User: The target is a head-closure protein from unclassified Caudoviricetes.

Target sequence (residues unprefixed): MATQKTINITEDWQSLNALSGAAIGAQIDAQVIAGRDVRVTTSDSTPLADNHGFKFHAGKFFRSESGAKECWVRASIDGDLGKLEVSF

Starting antibody Fv (heavy chain H:, light chain L:, each numbered sequentially): VH: QVQLVQSGAEVKKPGASVKVSCKASGYTFTDAYINWVRQAPGQGLEWMGEIDPYNGDTYYDEKFQGRVTMTRDTSISTAYMELSRLRSDDTAVYYCAREKIFKPSSFDYWGQGTTVTVSS VL: DIQMTQSPSFLSASVGDRVTITCRASQSISDLLAWYQQKPEKAPKRLIYKASTLDSGVPSRFSGSGSGTEFTLTISSLQPEDFATYYCQQYYSSAPTFGQGTKLEIK

Structure prediction before any mutation:
């Protein structure tokens, strides 16, 4: 049974696995549902602040593939204004 | 020091196209958005769209969708805005403006503006 | 789109006056609001971002306040070089929008 939930994200890099409760390496489907844009990257540790990542505007989907490293996300806007709808 | 230098004034007839350039210096060109804003004579500011110079992604205001194309050439740190099927009400000063991609805080640096006049 | 409404559209004041310009958003924009000053035939210059943070080099007589839907720009003691048009701008959404402007003229 897939889990679906709304995740608030901040301007700092945060682990999507930690925020969602999905295990590292689990497939995660996500849609940007609020905010300006969301940046995404995979890494064994917190990404550097200037890591460009992959950009997704509101309405766009992205996937953390099965077997991937920890998935990190950040909103481009301060103040917890980014939101993701995730499924795993 | 950050600087945005735009191409010179243009006079066009209705139905033509115009392409305005914006050359950036004093920062890493791919680290900030370039936004395009226009101002008709005696009027306020109107946002047209943005380009992410890192990957070329664009996002346009709906009013200009289908008539505007924003591009960039990273080898010369230059952004371009092309507006097609010009009308007399496209007469305006066109500005490029920089906005940081990370922790954006609105438009911190502006080009000097490019006057585009559309007349028959 | 998020509509930004400034008031007043036109303001006449004397050097030394305290001036307040207001900006209202059609929905909450948190504190993601900027103020610009524009002099005739010049590009806009940002004065304030994040509602209240002054840009480097902006005189301390300028201040901003507000969050949510209501914002103000205050000039505590007008100087001759402050006569200009002032714009607010939201950068909360991917499609930023500007207020219509407030023209500040000498009385």

Reply: Every structure and binding outcome here is a prediction, with no experimental measurement behind it.

User: After L:Y91→W and L:S94→M, does binding go down?

Reply: Yes, predicted binding goes down. In the starting design, L:Y91 grazes R36 and I77, and L:S94 hydrogen-bonds to the backbone of R36. Methionine lacks serine's hydroxyl, but the mutant cannot be placed reliably on the target, so the cause is uncertain.

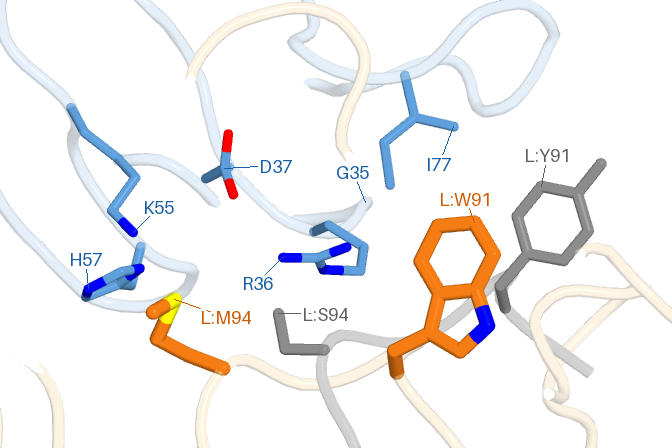
L:Y91→W and L:S94→M near R36 and I77, with old side chains gray, new ones orange and target residues blue. Each close-up shows one of several predicted models, with close polar atoms joined by dashes; the text goes by what most predictions agree on, which may be fewer bonds.

User: Suppose the starting design takes H:Y33→L, H:Y54→R, L:L32→Y and L:Y92→W. Is that an upgrade?

Reply: No, a predicted downgrade. Leucine cannot make the hydrogen bonds from H:Y33 to D37 and R39. The other replacements alter packing residues: H:Y54 lies against H52, L:L32 against I77 and L81, and L:Y92 against L81. The mutant's position is too uncertain to show what happens there.

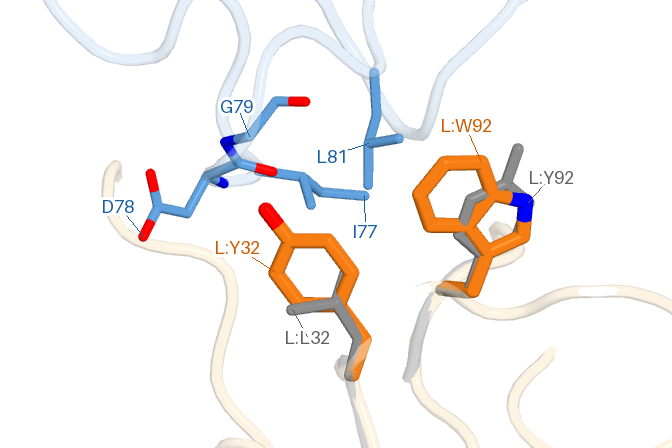
L:Y92→W and L:L32→Y, overlaid on the earlier pose near I77 and L81.

User: Do H:Y33→F and H:Y54→F compromise binding?

Reply: Yes, they are predicted to, so the starting design stays. Both rings remain and only their hydroxyls go. Losing the H:Y33 hydrogen bonds to D37 and R39 is a plausible cause, but no dependable pose emerges, and the change beside H52 may also matter.

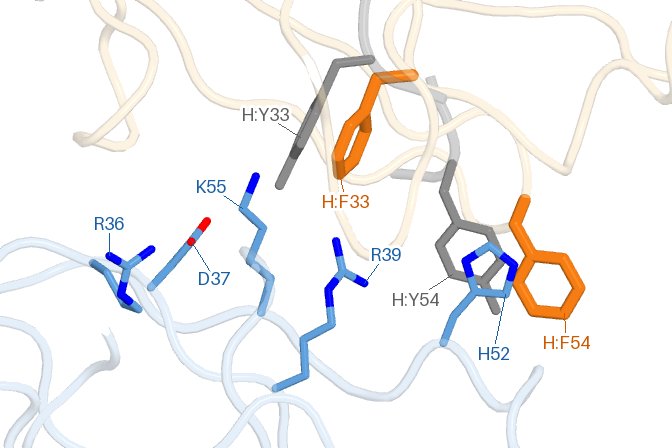
H:Y33→F and H:Y54→F with D37, R39 and H52.

User: Would H:Y33→W, H:Y54→R, H:E99→S and L:Y92→R raise or lower binding?

Reply: Lower it, by the prediction. The mutant removes the acid that pairs with R36, along with tyrosines contacting D37, R39, H52 and L81. Added positive charge may suit this arginine-rich surface poorly, though the new contacts cannot be assigned with confidence.

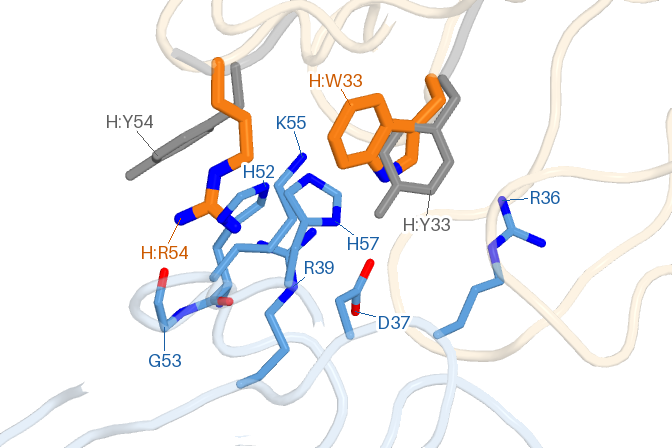
H:Y33→W and H:Y54→R, overlaid on the earlier pose near D37, R39 and H52.

User: True or false: with H:N55→D, L:Y91→W, L:Y92→I and L:P96→L, the antibody binds less well than the starting design.

Reply: False; it is predicted to bind better and becomes the best design so far. H:N55 has no stable contact, whereas H:D55 forms a salt bridge with K55. H:D57 now pairs with that lysine too, and H:D31 hydrogen-bonds to H52.

L:W91 still grazes R36 and I77, L:I92 keeps the packing against L81, and L:L96 just reaches R36, while L:S94 loses its hydrogen bond. The acids around K55 may explain the gain, but the replacements arrive together.

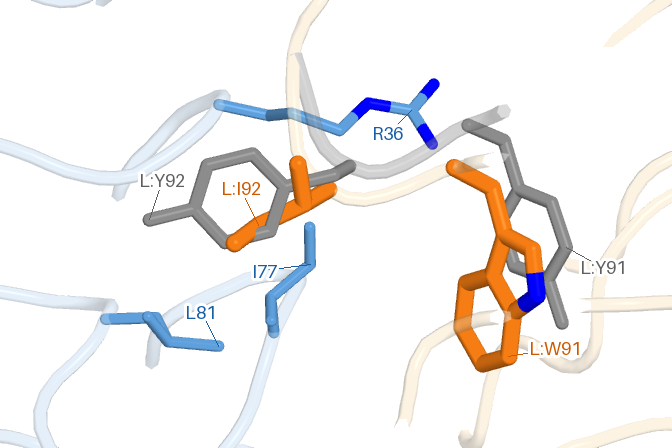
L:Y92→I and L:Y91→W with R36, I77 and L81.

User: After adding H:Y59→L and H:K103→R, does binding go down?

Reply: No, predicted binding goes up instead, and both are kept. The contacts do not readily explain it: neither new side chain holds the target steadily, and the H:K103 salt bridge to D12 disappears. Elsewhere, H:Y33 gains a hydrogen bond to S76 and H:F102 trades packing against H52 for R39.

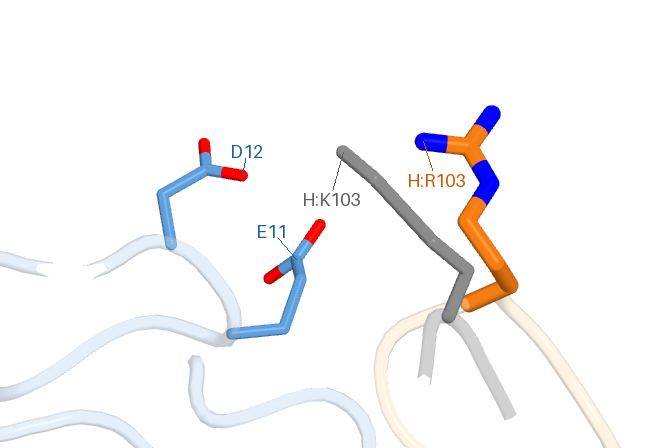
H:K103→R with E11 and D12.

User: Suppose H:A32→Y goes in next. Is that an upgrade?

Reply: Yes, a predicted upgrade, and it carries forward. Neither residue makes a lasting target contact, so the effect is probably indirect, perhaps through loop shape. H:F102 regains H52, and H:R103 now rests against E11 and forms a backbone-to-backbone hydrogen bond with S76, although H:Y33 loses its bonds to R39 and S76.

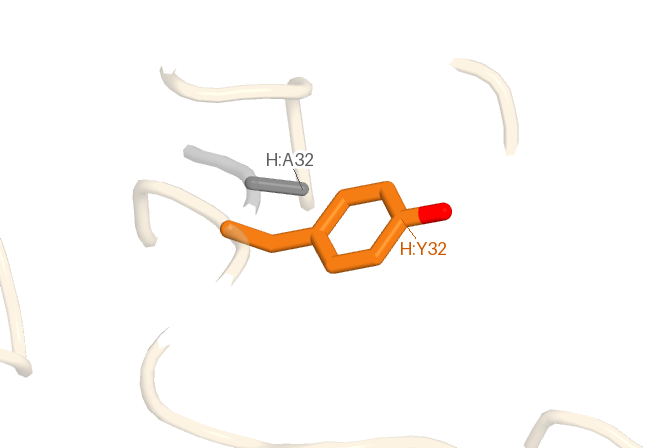
H:A32→Y, with no target residue close enough to draw.

User: Do H:L59→Y, H:R103→K, L:W91→Y and L:I92→Y compromise binding relative to the best design so far?

Reply: Yes, these reversions compromise modelled binding and are dropped. H:K103 keeps the contacts with E11 and S76 but loses arginine's packing and salt bridge with D78. That may outweigh the closer packing of H:Y59 against H57 and L:Y92 against I77 and L81, though no replacement is isolated.

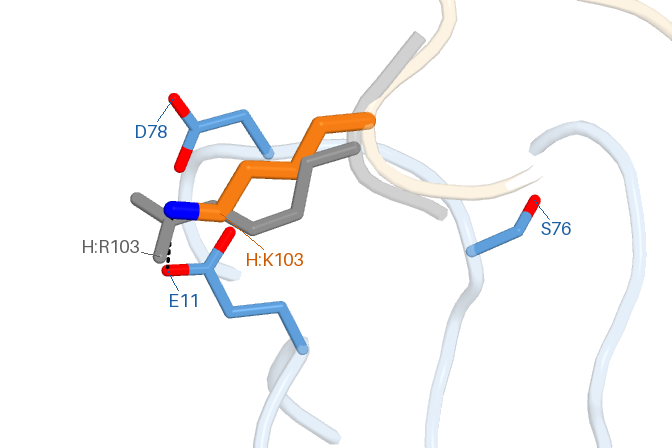
H:R103→K with E11, S76 and D78.

User: Would H:Y33→K, H:S106→G and L:S93→A raise or lower binding?

Reply: They are expected to raise it, making this the best design so far. H:K33 turns tyrosine's hydrogen bond to D37 into a salt bridge, despite lying near the positive R36. Unlike leucine or phenylalanine, lysine offers D37 a polar partner, which may help. Before and after, H:106 has no stable contact and L:93 only brushes R36.

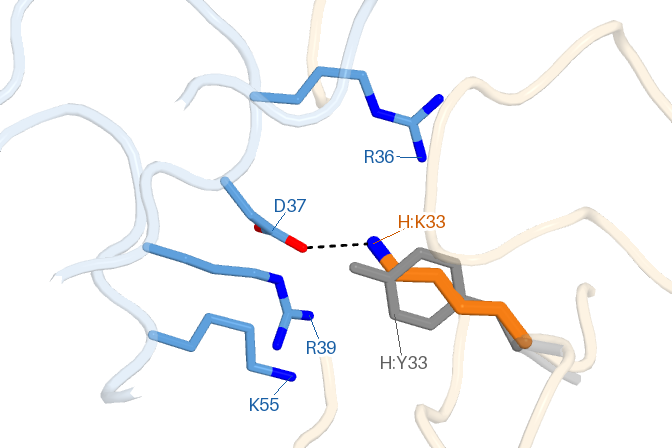
H:Y33→K with R36, D37 and R39.

User: True or false: with H:R103→S, L:I92→Q and L:S94→W, the antibody no longer binds as well.

Reply: True, it is predicted to bind far less well. H:S103 retains the backbone bond to S76 but gives up packing and salt bridges with E11 and D78. Both light-chain positions touch the target only lightly either way, so the lost arginine is the likeliest cause.

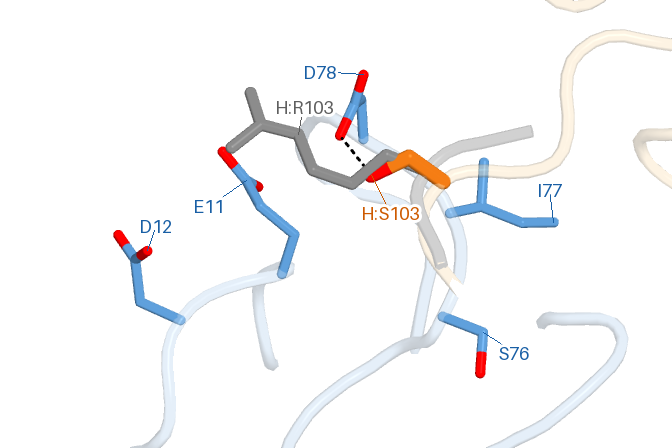
H:R103→S with E11, S76, I77 and D78.

User: Back on the best design so far, does binding go down after H:E99→Q?

Reply: Yes, predicted binding falls sharply. Glutamine is about the size of glutamate but neutral, and the salt bridge to R36 vanishes. H:K33 also loses its bridge to D37, and L:L32 its packing against I77 and L81, suggesting that this charge pair anchors the wider interface.

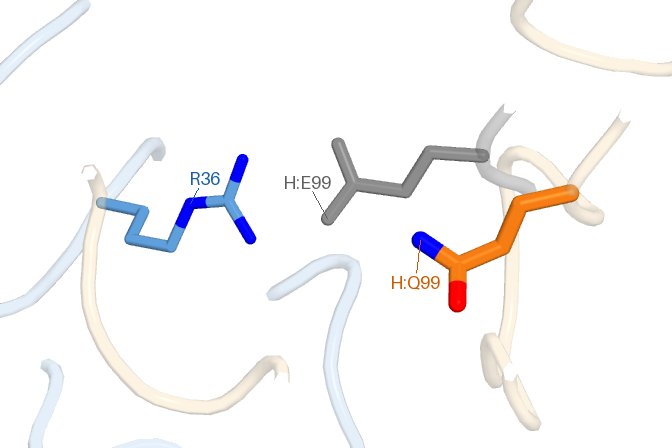
H:E99→Q with R36.

User: Suppose H:D52→T goes in instead. Is that an upgrade?

Reply: No, a computed downgrade. H:D52 forms salt bridges with both R39 and K55, while threonine manages only a hydrogen bond to K55. A site between basic residues appears to need a negative charge.

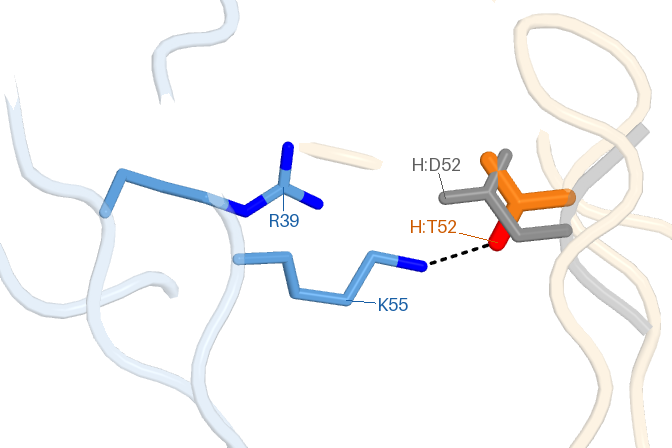
H:D52→T with R39 and K55.

User: Does L:A93→S compromise binding?

Reply: No, predicted binding roughly matches the best design so far, which keeps L:A93. Either small residue merely skims R36. The earlier gain that included this alanine therefore probably comes from H:K33, H:G106 or both.

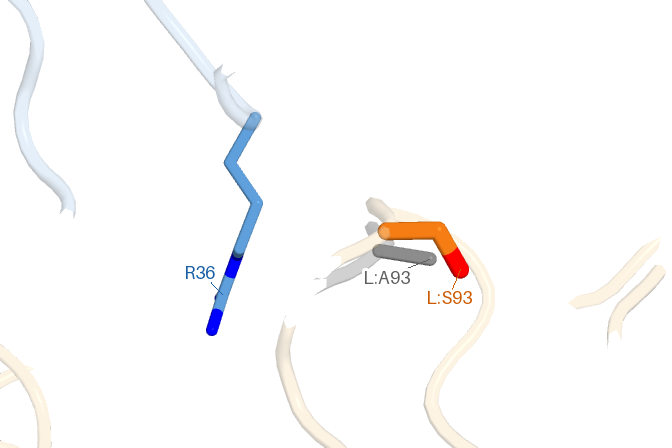
L:A93→S with R36.

User: Would H:R103→S alone raise or lower binding?

Reply: Lower it, and by a large predicted margin. Serine hydrogen-bonds to E11 and keeps the backbone bond to S76, while H:I101 and H:P104 gain contacts with S76. These apparently cannot replace a long, positive side chain pairing with E11 and D78. The loss needs no accompanying light-chain change.

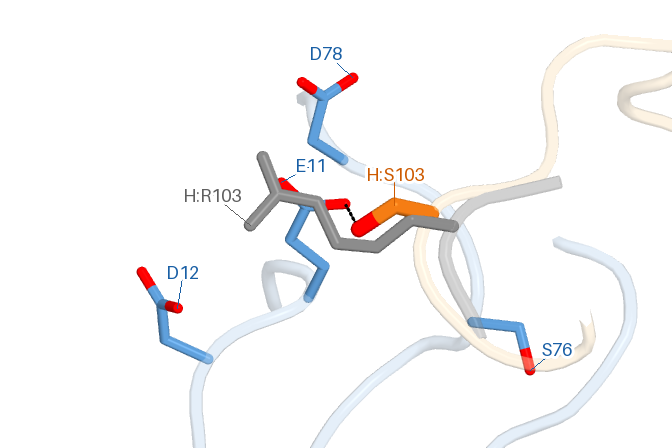
H:R103→S with E11, D12, S76 and D78.

User: True or false: with H:D57→E, the antibody binds less well than the best design so far.

Reply: False; it is predicted to bind about as well, and H:D57 stays. The longer acid preserves the salt bridge to K55 and hydrogen bond to H57, and adds packing against H57. Meanwhile, the bridges from H:D52 to R39 and H:R103 to E11 drop out, so gains and losses may cancel.

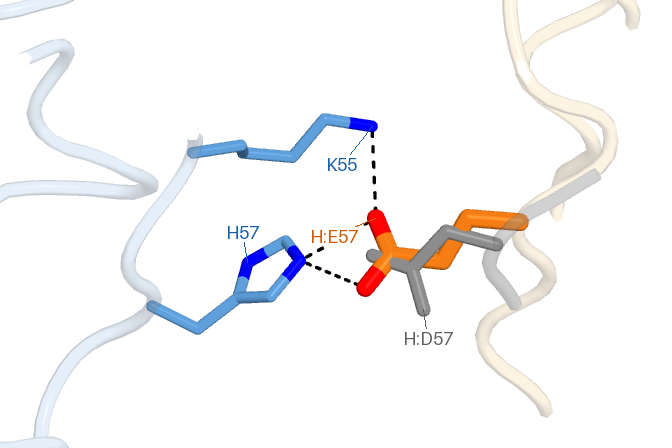
H:D57→E with K55 and H57.

User: After H:K33→Y and L:W91→Q, does binding go down?

Reply: Yes, modelled binding goes down. Tyrosine hydrogen-bonds to D37 and R39 in place of the salt bridge to D37. L:W91 has a backbone hydrogen bond to R36 in the best design so far, whereas L:Q91 only brushes R36 and I77. H:F102 also leaves H52. Either replacement could be responsible.

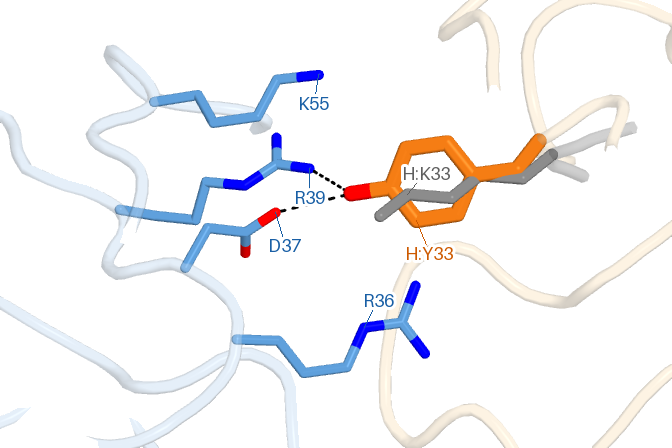
H:K33→Y with R36, D37 and R39.

User: Suppose the only replacement is H:D55→S. Is that an upgrade?

Reply: No, a downgrade is predicted. The salt bridge to K55 disappears, and serine finds no steady partner. This supports a contribution from H:D55 to the earlier gain, even with other acids around the same lysine.

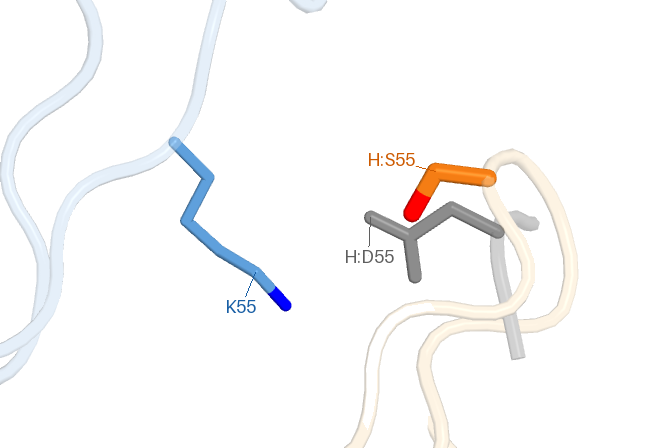
H:D55→S with K55.

User: Do H:K33→Y, H:D52→E and L:A93→S compromise binding?

Reply: Yes, they weaken predicted binding and are not kept. H:E52 still bridges R39 and K55, and L:S93, about neutral on its own, still skims R36. H:Y33 again reduces the D37 salt bridge to a hydrogen bond. That points toward the lysine, though the longer acid could also fit less well.

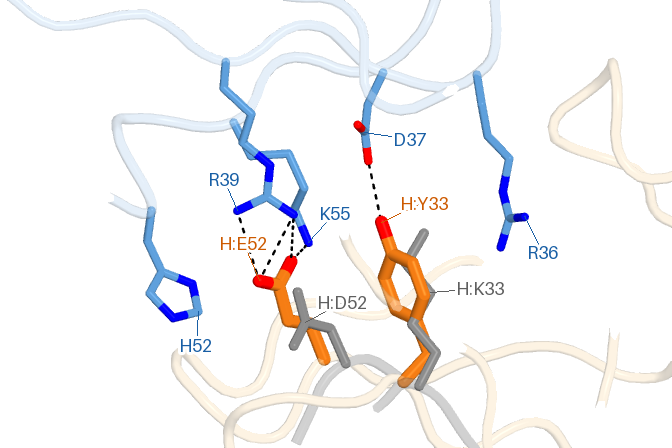
H:D52→E and H:K33→Y with D37, R39 and K55.

User: Which design is best overall?

Reply: The one carrying H:A32→Y, H:Y33→K, H:N55→D, H:Y59→L, H:K103→R, H:S106→G, L:Y91→W, L:Y92→I, L:S93→A and L:P96→L. It is predicted to bind far better than the start, with a confidently modelled interface.

Its sequence: VH: QVQLVQSGAEVKKPGASVKVSCKASGYTFTDYKINWVRQAPGQGLEWMGEIDPYDGDTLYDEKFQGRVTMTRDTSISTAYMELSRLRSDDTAVYYCAREKIFRPSGFDYWGQGTTVTVSS VL: DIQMTQSPSFLSASVGDRVTITCRASQSISDLLAWYQQKPEKAPKRLIYKASTLDSGVPSRFSGSGSGTEFTLTISSLQPEDFATYYCQQWIASALTFGQGTKLEIK

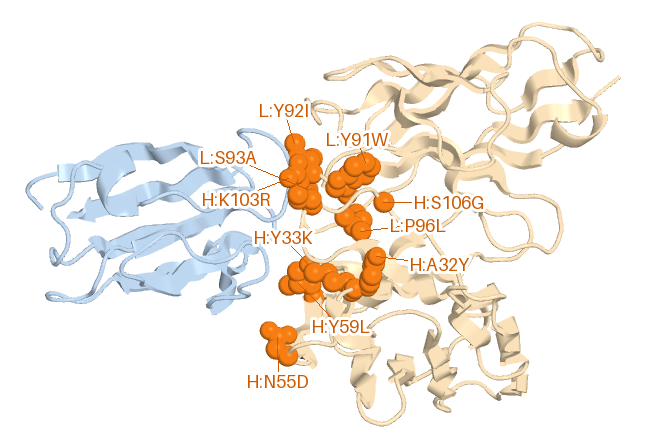
The final complex, with the target pale blue, the binder pale orange and side chains that differ from the start as orange spheres.

User: What does this target want from a binder?

Reply: The predictions favor charges matched patch by patch, mostly from the heavy chain. The strongest evidence is for an acid at H:99 facing R36 and arginine at H:103 reaching E11 and D78. They also favor acids at H:52 and H:55 against R39 and K55, with either aspartate or glutamate at H:57. Lysine at H:33 opposite D37 looks helpful, though it is never changed alone, and tyrosine at H:32 seems to help indirectly.

Around these charges, the aromatic H:Y54 lies against H52, and H:F102 against R39, H52 and R74. L:L32 covers the hydrophobic I77 and L81, and L:K50 pairs with D78, although the individual value of these contacts is untested.

The predictions argue against neutralizing H:E99, H:D52 or H:D55, or cutting H:R103 down to serine. More tentatively, they disfavor a hydrophobic residue at H:33 that offers D37 little to bond with.